Client: The target is an HTH cro/C1-type domain-containing protein from Gluconobacter, possibly just one domain of it: MPNLTKIIARNVKALRLERDLTISIFAAKAFLSEELVSEIEEGIHRPTPEELLQISEAFQISPSRLLSDH

The starting antibody Fv is: VH: QVQLVQSGGGVVQPRRSLRLSCAASGFTFSDYYMHWVRQAPGKGLEWVAVIGFLGITKYYADSVKGRFTVSRDNSKNTLYLQMNSLRAEDTSVYYCARLIIALVTPTSASLYFDTWGQGTLVTVSS VL: QPVLTQPPSASGSPGQRVTISCSGSSSLVERNYINWYQQLPGTAPKLLIYSNNKRPSGVPDRFSGSKSGTSASLAISGLQSEDEAVYYCAAPDPNRRGHFVFGGGTKLTVL

Predicted complex (target, then binder):
Amino acid sequence: MPNLTKIIARNVKALRLERDLTISIFAAKAFLSEELVSEIEEGIHRPTPEELLQISEAFQISPSRLLSDH
Amino acid sequence: QVQLVQSGGGVVQPRRSLRLSCAASGFTFSDYYMHWVRQAPGKGLEWVAVIGFLGITKYYADSVKGRFTVSRDNSKNTLYLQMNSLRAEDTSVYYCARLIIALVTPTSASLYFDTWGQGTLVTVSS
Amino acid sequence: QPVLTQPPSASGSPGQRVTISCSGSSSLVERNYINWYQQLPGTAPKLLIYSNNKRPSGVPDRFSGSKSGTSASLAISGLQSEDEAVYYCAAPDPNRRGHFVFGGGTKLTVL
Repeated sequence: MPNLTKIIARNVKALRLERDLTISIFAAKAFLSEELVSEIEEGIHRPTPEELLQISEAFQISPSRLLSDH
Repeated sequence: QVQLVQSGGGVVQPRRSLRLSCAASGFTFSDYYMHWVRQAPGKGLEWVAVIGFLGITKYYADSVKGRFTVSRDNSKNTLYLQMNSLRAEDTSVYYCARLIIALVTPTSASLYFDTWGQGTLVTVSS
Repeated sequence: QPVLTQPPSASGSPGQRVTISCSGSSSLVERNYINWYQQLPGTAPKLLIYSNNKRPSGVPDRFSGSKSGTSASLAISGLQSEDEAVYYCAAPDPNRRGHFVFGGGTKLTVL
């Protein structure tokens, strides 16, 4: 059983760093708090479906990319 | 160079519909969140709606939620506001505005409207 | 509903310095960035000050912004007749995603 919270955490952090985004800029682009983004990237908070859509839109990618092990 | 040119206003009866357009030029439209702000005659500015880059994330002021729909067509560089079930209190000049998200410190960002459309008057009267 | 409070009016004579206040809660003002917009009669708002105290290109340096605690201030030095306008402070709503709060506006009269 894949740990989806950890998969999302790794993908969000990797995508953010690929784009040279700070947590504060990314949080603003995603309509999320900096604290929530940190918790997501640490694997403490599993994003809700709404939060996944906001994150995918901020990265301008498909939501499925956030859920993928690849 | 950055421009927002609005159209689609007019006089309309209560409970009718109207669609406003805001055409963007001079920048990569799909890289920016877009907002609607309105101003009733003789009154202050009231925030109305926001739309994200791909038209997925949308938020509305309580006064318009369920009646207004914001949308965008990135292939046409155009922002829209669909206004249904119009009421007298919706009478306003409607402005579109481009949101800037700017880094202030390594751990903080500020959000502001750097460019506004010229405004479109909507009058709702019987 | 969070509120930014401004005096409804202000006045000054040509050449004088005028300040316009903007106050609110700690989360709305102290822990946030305040922007100022100028609205000349019959025109769209124009960005005047962003990030508390920064001027966009084309805004004269006689316009300045500051913030202390729960109060922000717009100062206009060397007041000119064309400064007669309504001035709005604004900030993102700290509790509602994507929302913005505008002050009620201050109508500046040049005497």

How does it sit?

Consultant: Mostly on VH. CDR-H2 runs along target E57, hydrogen bonding through its backbone, while CDR-H3 covers target T22, S24, I25, A28 and K29. Target F31 is surrounded by VH Y33, V50, T57 and Y59 and by VL R97. Numbering is sequential along each chain. All structures and binding outcomes here are computed, not measured.

Client: Is the variant with VH I101V and VH A109Q better, worse or a tie?

Consultant: Far worse, by prediction. VH I101 rests against target A28 and K29, and VH A109 against target S24, but the variant has no reliable docked position. Valine may leave a gap, or glutamine may crowd the site; the pair doesn't reveal which. The starting design stays.

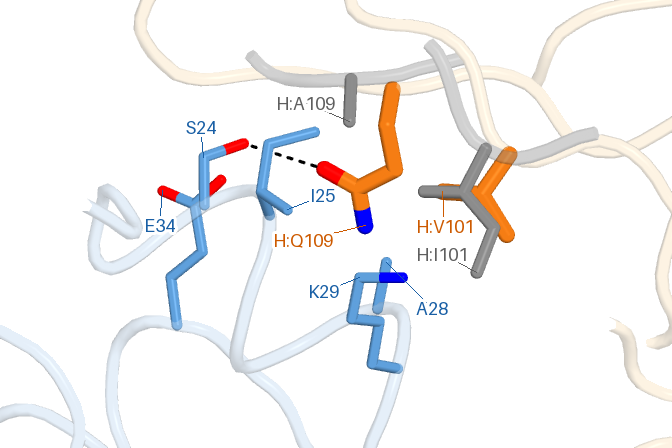
VH I101V and VH A109Q near target S24, I25, A28 and K29, with old side chains gray, new ones orange and target residues blue. The close-ups each come from a single predicted structure, whose polar contacts are dashed; a bond that most other predictions lack is treated as absent in the text.

Client: How do you rate VH Y33F?

Consultant: Most likely very beneficial, and it becomes the running best. Phenylalanine keeps tyrosine's packing on target K29 and F31 but gives up the hydrogen bond to the K29 backbone. New backbone hydrogen bonds link VH S30 to target Q60 and VH T107 to target S24. Removing the hydroxyl may let the loops settle more favorably.

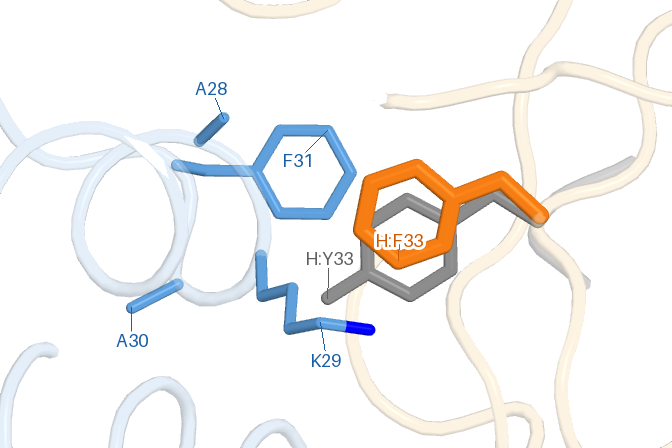
VH Y33F beside target A28, K29 and F31.

Client: Is VL N52D a help, a hindrance or neither?

Consultant: Neither, in the predictions. This CDR-L2 position makes no lasting target contact as asparagine or aspartate, so the added charge presumably has little to act on. It isn't kept.

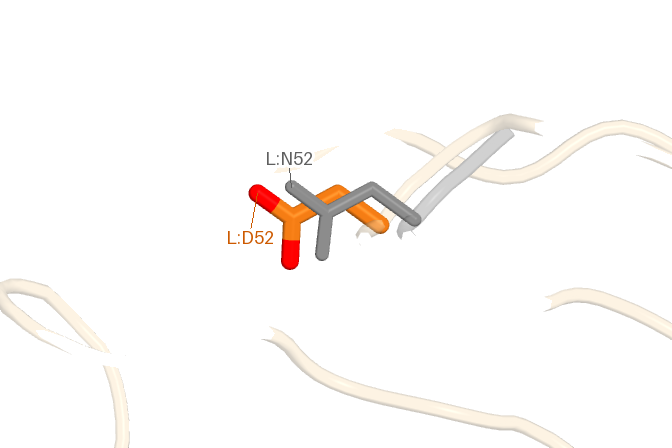
VL N52D, with no target residue near enough to show.

Client: Would you expect VH Y59F with VH I101Q to destabilise the complex?

Consultant: Yes, likely severely, so both are dropped. VH Y59 packs on target F31 and hydrogen bonds to target Q54, a bond phenylalanine cannot make. Glutamine at VH 101 puts a polar group where isoleucine meets target A28 and K29. Either could hurt, but no dependable complex emerges to show how.

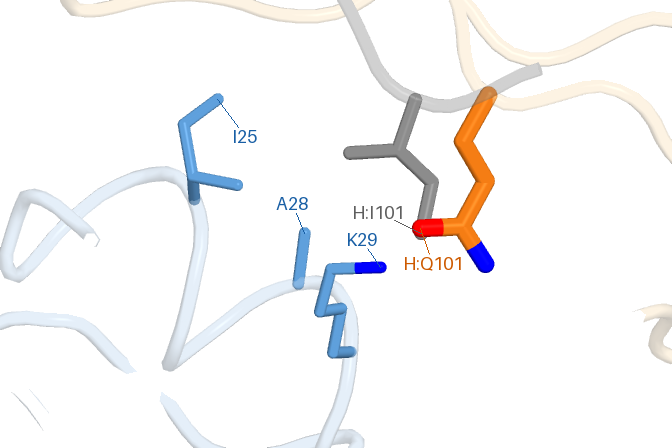
VH I101Q beside target I25, A28 and K29.

Client: Good or bad for binding: VH I56Q with VH S108K?

Consultant: Bad, as modelled, and the running best stands. VH Q56 keeps isoleucine's packing and backbone hydrogen bond with target E57. VH K108 trades serine's backbone hydrogen bond to target S24 for a salt bridge with target E34, and VL R97 gains one with target E51. However, VH F53 loses its packing and backbone bond with target E57. Exposed salt bridges often contribute little, and these apparently don't cover the losses.

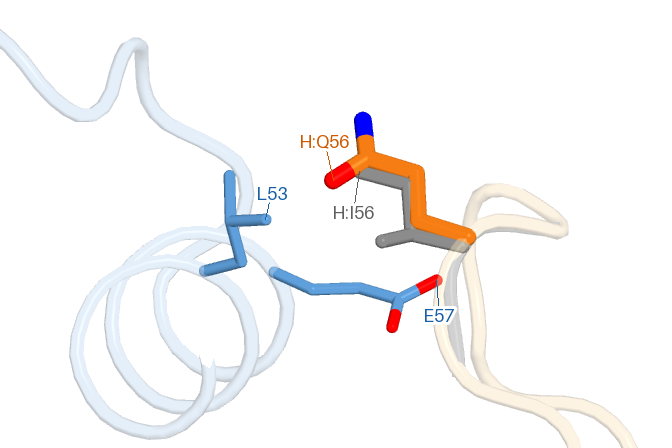
VH I56Q beside target L53 and E57.

Client: Where does VH L54F stand relative to the running best?

Consultant: Behind it in predicted binding, so it is set aside. Like leucine, phenylalanine packs on target E57 and Q60 and bonds to E57 through its backbone. Further off, hydrogen bonds from VH Y59 to target Q54 and VH T107 to target S24 disappear, suggesting that the ring shifts the fit of this design.

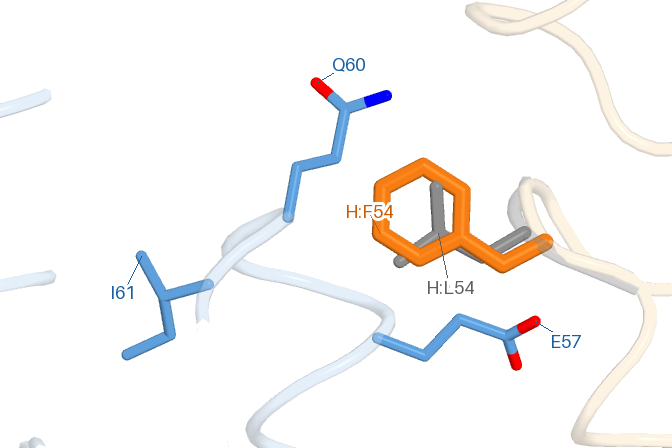
VH L54F beside target E57, Q60 and I61.

Client: Better, worse or a tie for VL V29I?

Consultant: A predicted tie. Neither side chain at this CDR-L1 position steadily touches the target, so the extra carbon probably has nothing to add there. Valine stays.

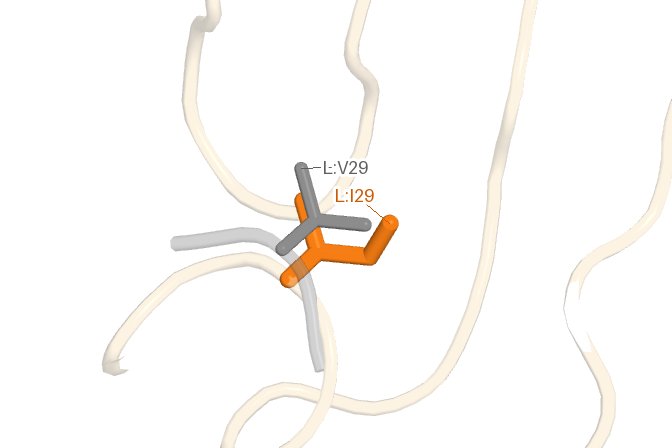
VL V29I, with no target residue close enough to draw.

Client: How would you rate VH F33Q together with VH L54F?

Consultant: Most likely highly beneficial, and both enter the running best. Glutamine gives up the ring's packing on target K29, stays against target F31 and hydrogen bonds to the backbone of target A28. VH F54 keeps leucine's contacts with target E57 and Q60. New packing joins VH T57 to target Q54, VH I101 to target I25 and VH L111 to target A28. Since VH L54F alone is unfavorable, I infer that the gain comes from the glutamine or from the combination.

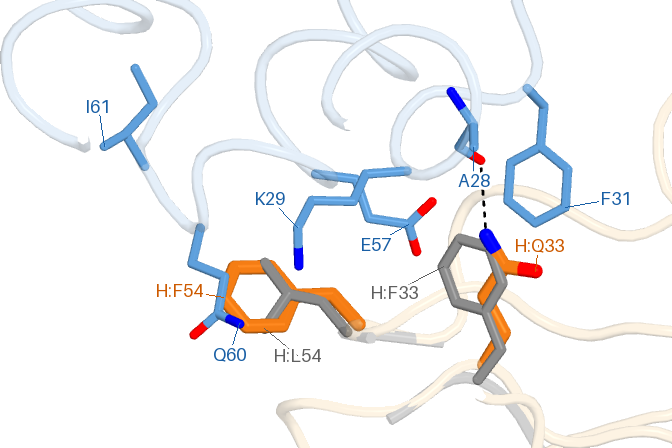
VH F33Q and VH L54F with target A28, K29, F31, E57 and Q60.

Client: What is your verdict on VH Q33A with VH T57I?

Consultant: A major hindrance, by prediction, and neither is retained. Alanine loses the bond to target A28 and only grazes target F31. Isoleucine adds packing on target L53 and E57 and keeps the backbone bond, but lacks threonine's side-chain bond to E57. VH D31 and F53 let go of target Q60, and VH F53 loses its backbone bond to target E57. New polar contacts from VH Y59 and VL R97 seemingly cannot compensate.

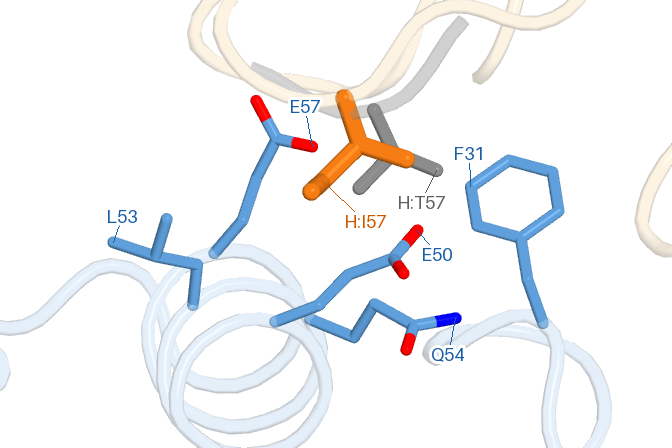
VH T57I among target F31, L53, Q54 and E57.

Client: Would VL L28I destabilise the complex?

Consultant: No, stability likely stays the same. Neither isomer at this CDR-L1 position holds a contact with the target, which probably explains the indifference. Leucine remains.

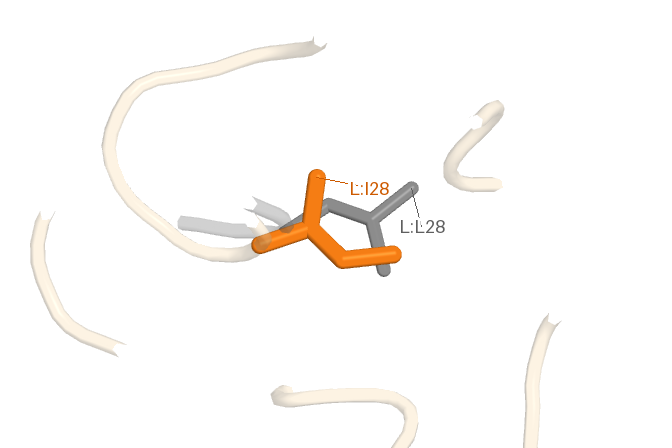
VL L28I, with no target residue in drawing range.

Client: Good or bad: VH G52S with VL G98R?

Consultant: Very bad, as computed, so both glycines stay. Each only brushes target F31, and VH G52 also skims target E57. Both new side chains pack on that phenylalanine, with serine bonding to target E57 and arginine to the target A28 backbone. Yet VH F53 loses its backbone bond to target E57 and its packing on target Q60, while VH T57 swaps packing on target Q54 for a hydrogen bond. Filling these spaces may displace CDR-H2, though neither replacement can be singled out.

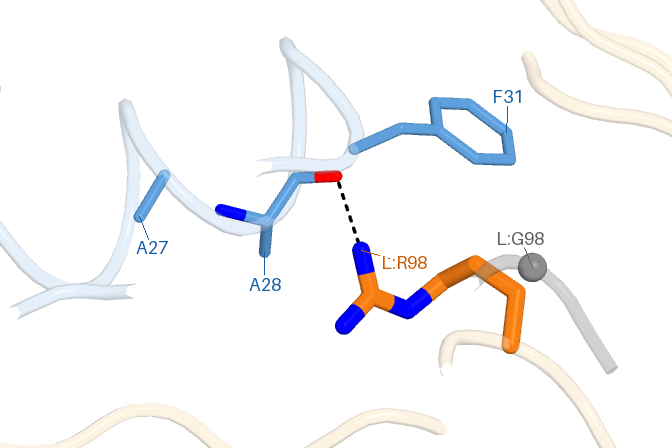
VL G98R beside target A27, A28 and F31.

Client: Where does VH I101L stand against the running best?

Consultant: Far behind in the predictions, so isoleucine is kept. Leucine still meets target A28 and K29 but no longer reaches target I25. VH S108 and A109 lose target S24, and VH L111 loses target A28. The isomers are alike in size and hydrophobicity, so isoleucine's branching close to the backbone, together with its length, probably helps seat CDR-H3.

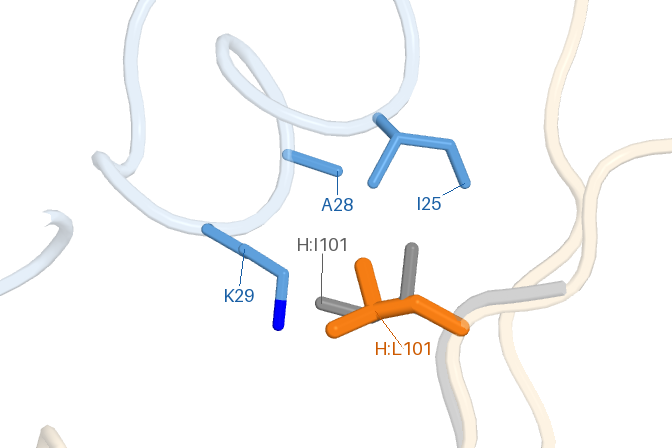
VH I101L beside target I25, A28 and K29.

Client: Better, worse or a tie for VH Q33I with VH T107S?

Consultant: A tie, as modelled, leaving the running best unchanged. Isoleucine loses the bond to target A28 but packs on target K29 as well as F31. Serine preserves threonine's backbone bond to target S24. Packing may therefore substitute for hydrogen bonding at VH 33, although the two replacements could be offsetting each other.

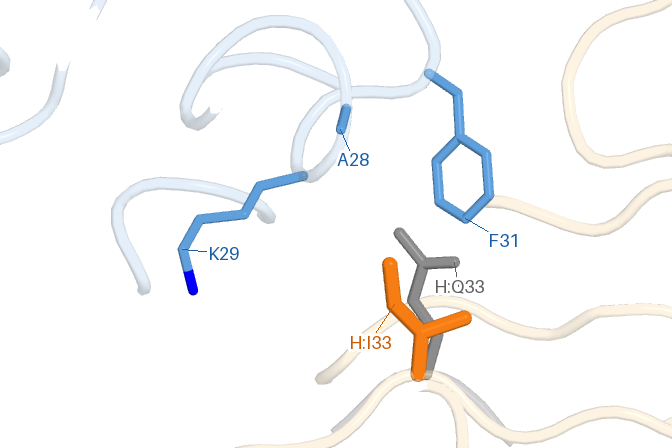
VH Q33I beside target A28, K29 and F31.

Client: How do you rate VH D31N with VH V50M?

Consultant: Most likely very harmful, and both are discarded. VH D31 hydrogen bonds to target Q60 and VH V50 packs on target F31, whereas the variant finds no convincing placement. Methionine may overfill the space around that ring, or the lost charge may matter, but there are no contacts to settle it.

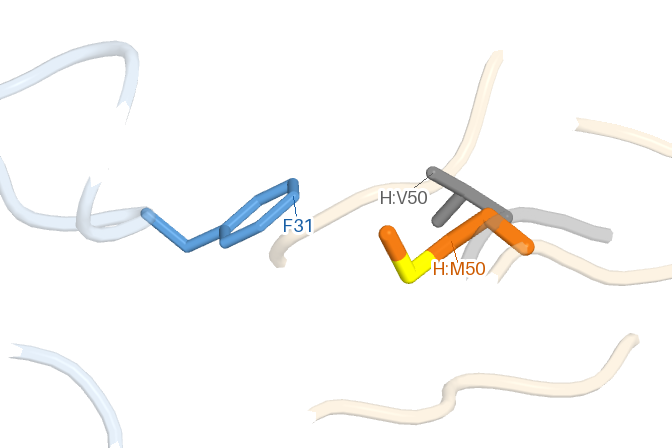
VH V50M beside target F31.

Client: And VH S30I: help, hindrance or neither?

Consultant: A predicted help, and it is carried forward. Serine hardly touches target Q60 in the running best, while isoleucine bonds to it through the backbone. VH Q33 also gains a bond to the target K29 backbone. Since the new side chain makes neither bond, it may work by shaping CDR-H1.

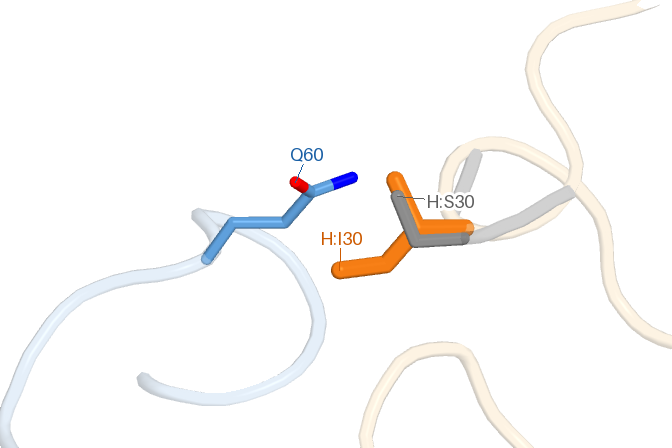
VH S30I beside target Q60.

Client: Which design is best overall?

Consultant: The one carrying VH S30I, Y33Q and L54F, with VL unchanged. Its interface is confidently modelled, and its predicted binding is far better than at the start.

Its sequence is: VH: QVQLVQSGGGVVQPRRSLRLSCAASGFTFIDYQMHWVRQAPGKGLEWVAVIGFFGITKYYADSVKGRFTVSRDNSKNTLYLQMNSLRAEDTSVYYCARLIIALVTPTSASLYFDTWGQGTLVTVSS VL: QPVLTQPPSASGSPGQRVTISCSGSSSLVERNYINWYQQLPGTAPKLLIYSNNKRPSGVPDRFSGSKSGTSASLAISGLQSEDEAVYYCAAPDPNRRGHFVFGGGTKLTVL

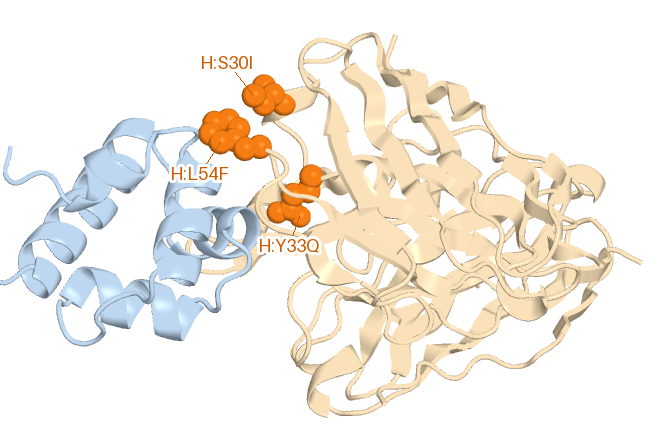
The final complex, with the target pale blue, the binder pale orange and side chains that differ from the start as orange spheres.

Client: So what does this target want from a binder?

Consultant: The predictions favor a snug surround for target F31, built from VH Q33, V50, T57 and Y59 and VL R97, with glycine left at VH 52 and VL 98. At VH 33, glutamine reaches the target A28 and K29 backbone, and isoleucine looks a workable alternative.

Target E57 takes backbone hydrogen bonds from VH 53 to 57, plus threonine's hydroxyl. Target Q60 is met by VH I30 and D31 and the rings of VH F53 and F54, the last favored only in the variant that also brings in VH Q33. In CDR-H3, the predictions favor isoleucine at VH 101 against target I25, A28 and K29, leucines at VH 103 and 111, and small residues at VH 107 to 109 along target S24.

They argue against reshaping VH I101, or adding salt bridges and bulk at the expense of VH F53's hold on target E57. Conservative replacements at VL positions away from the target offer no expected gain.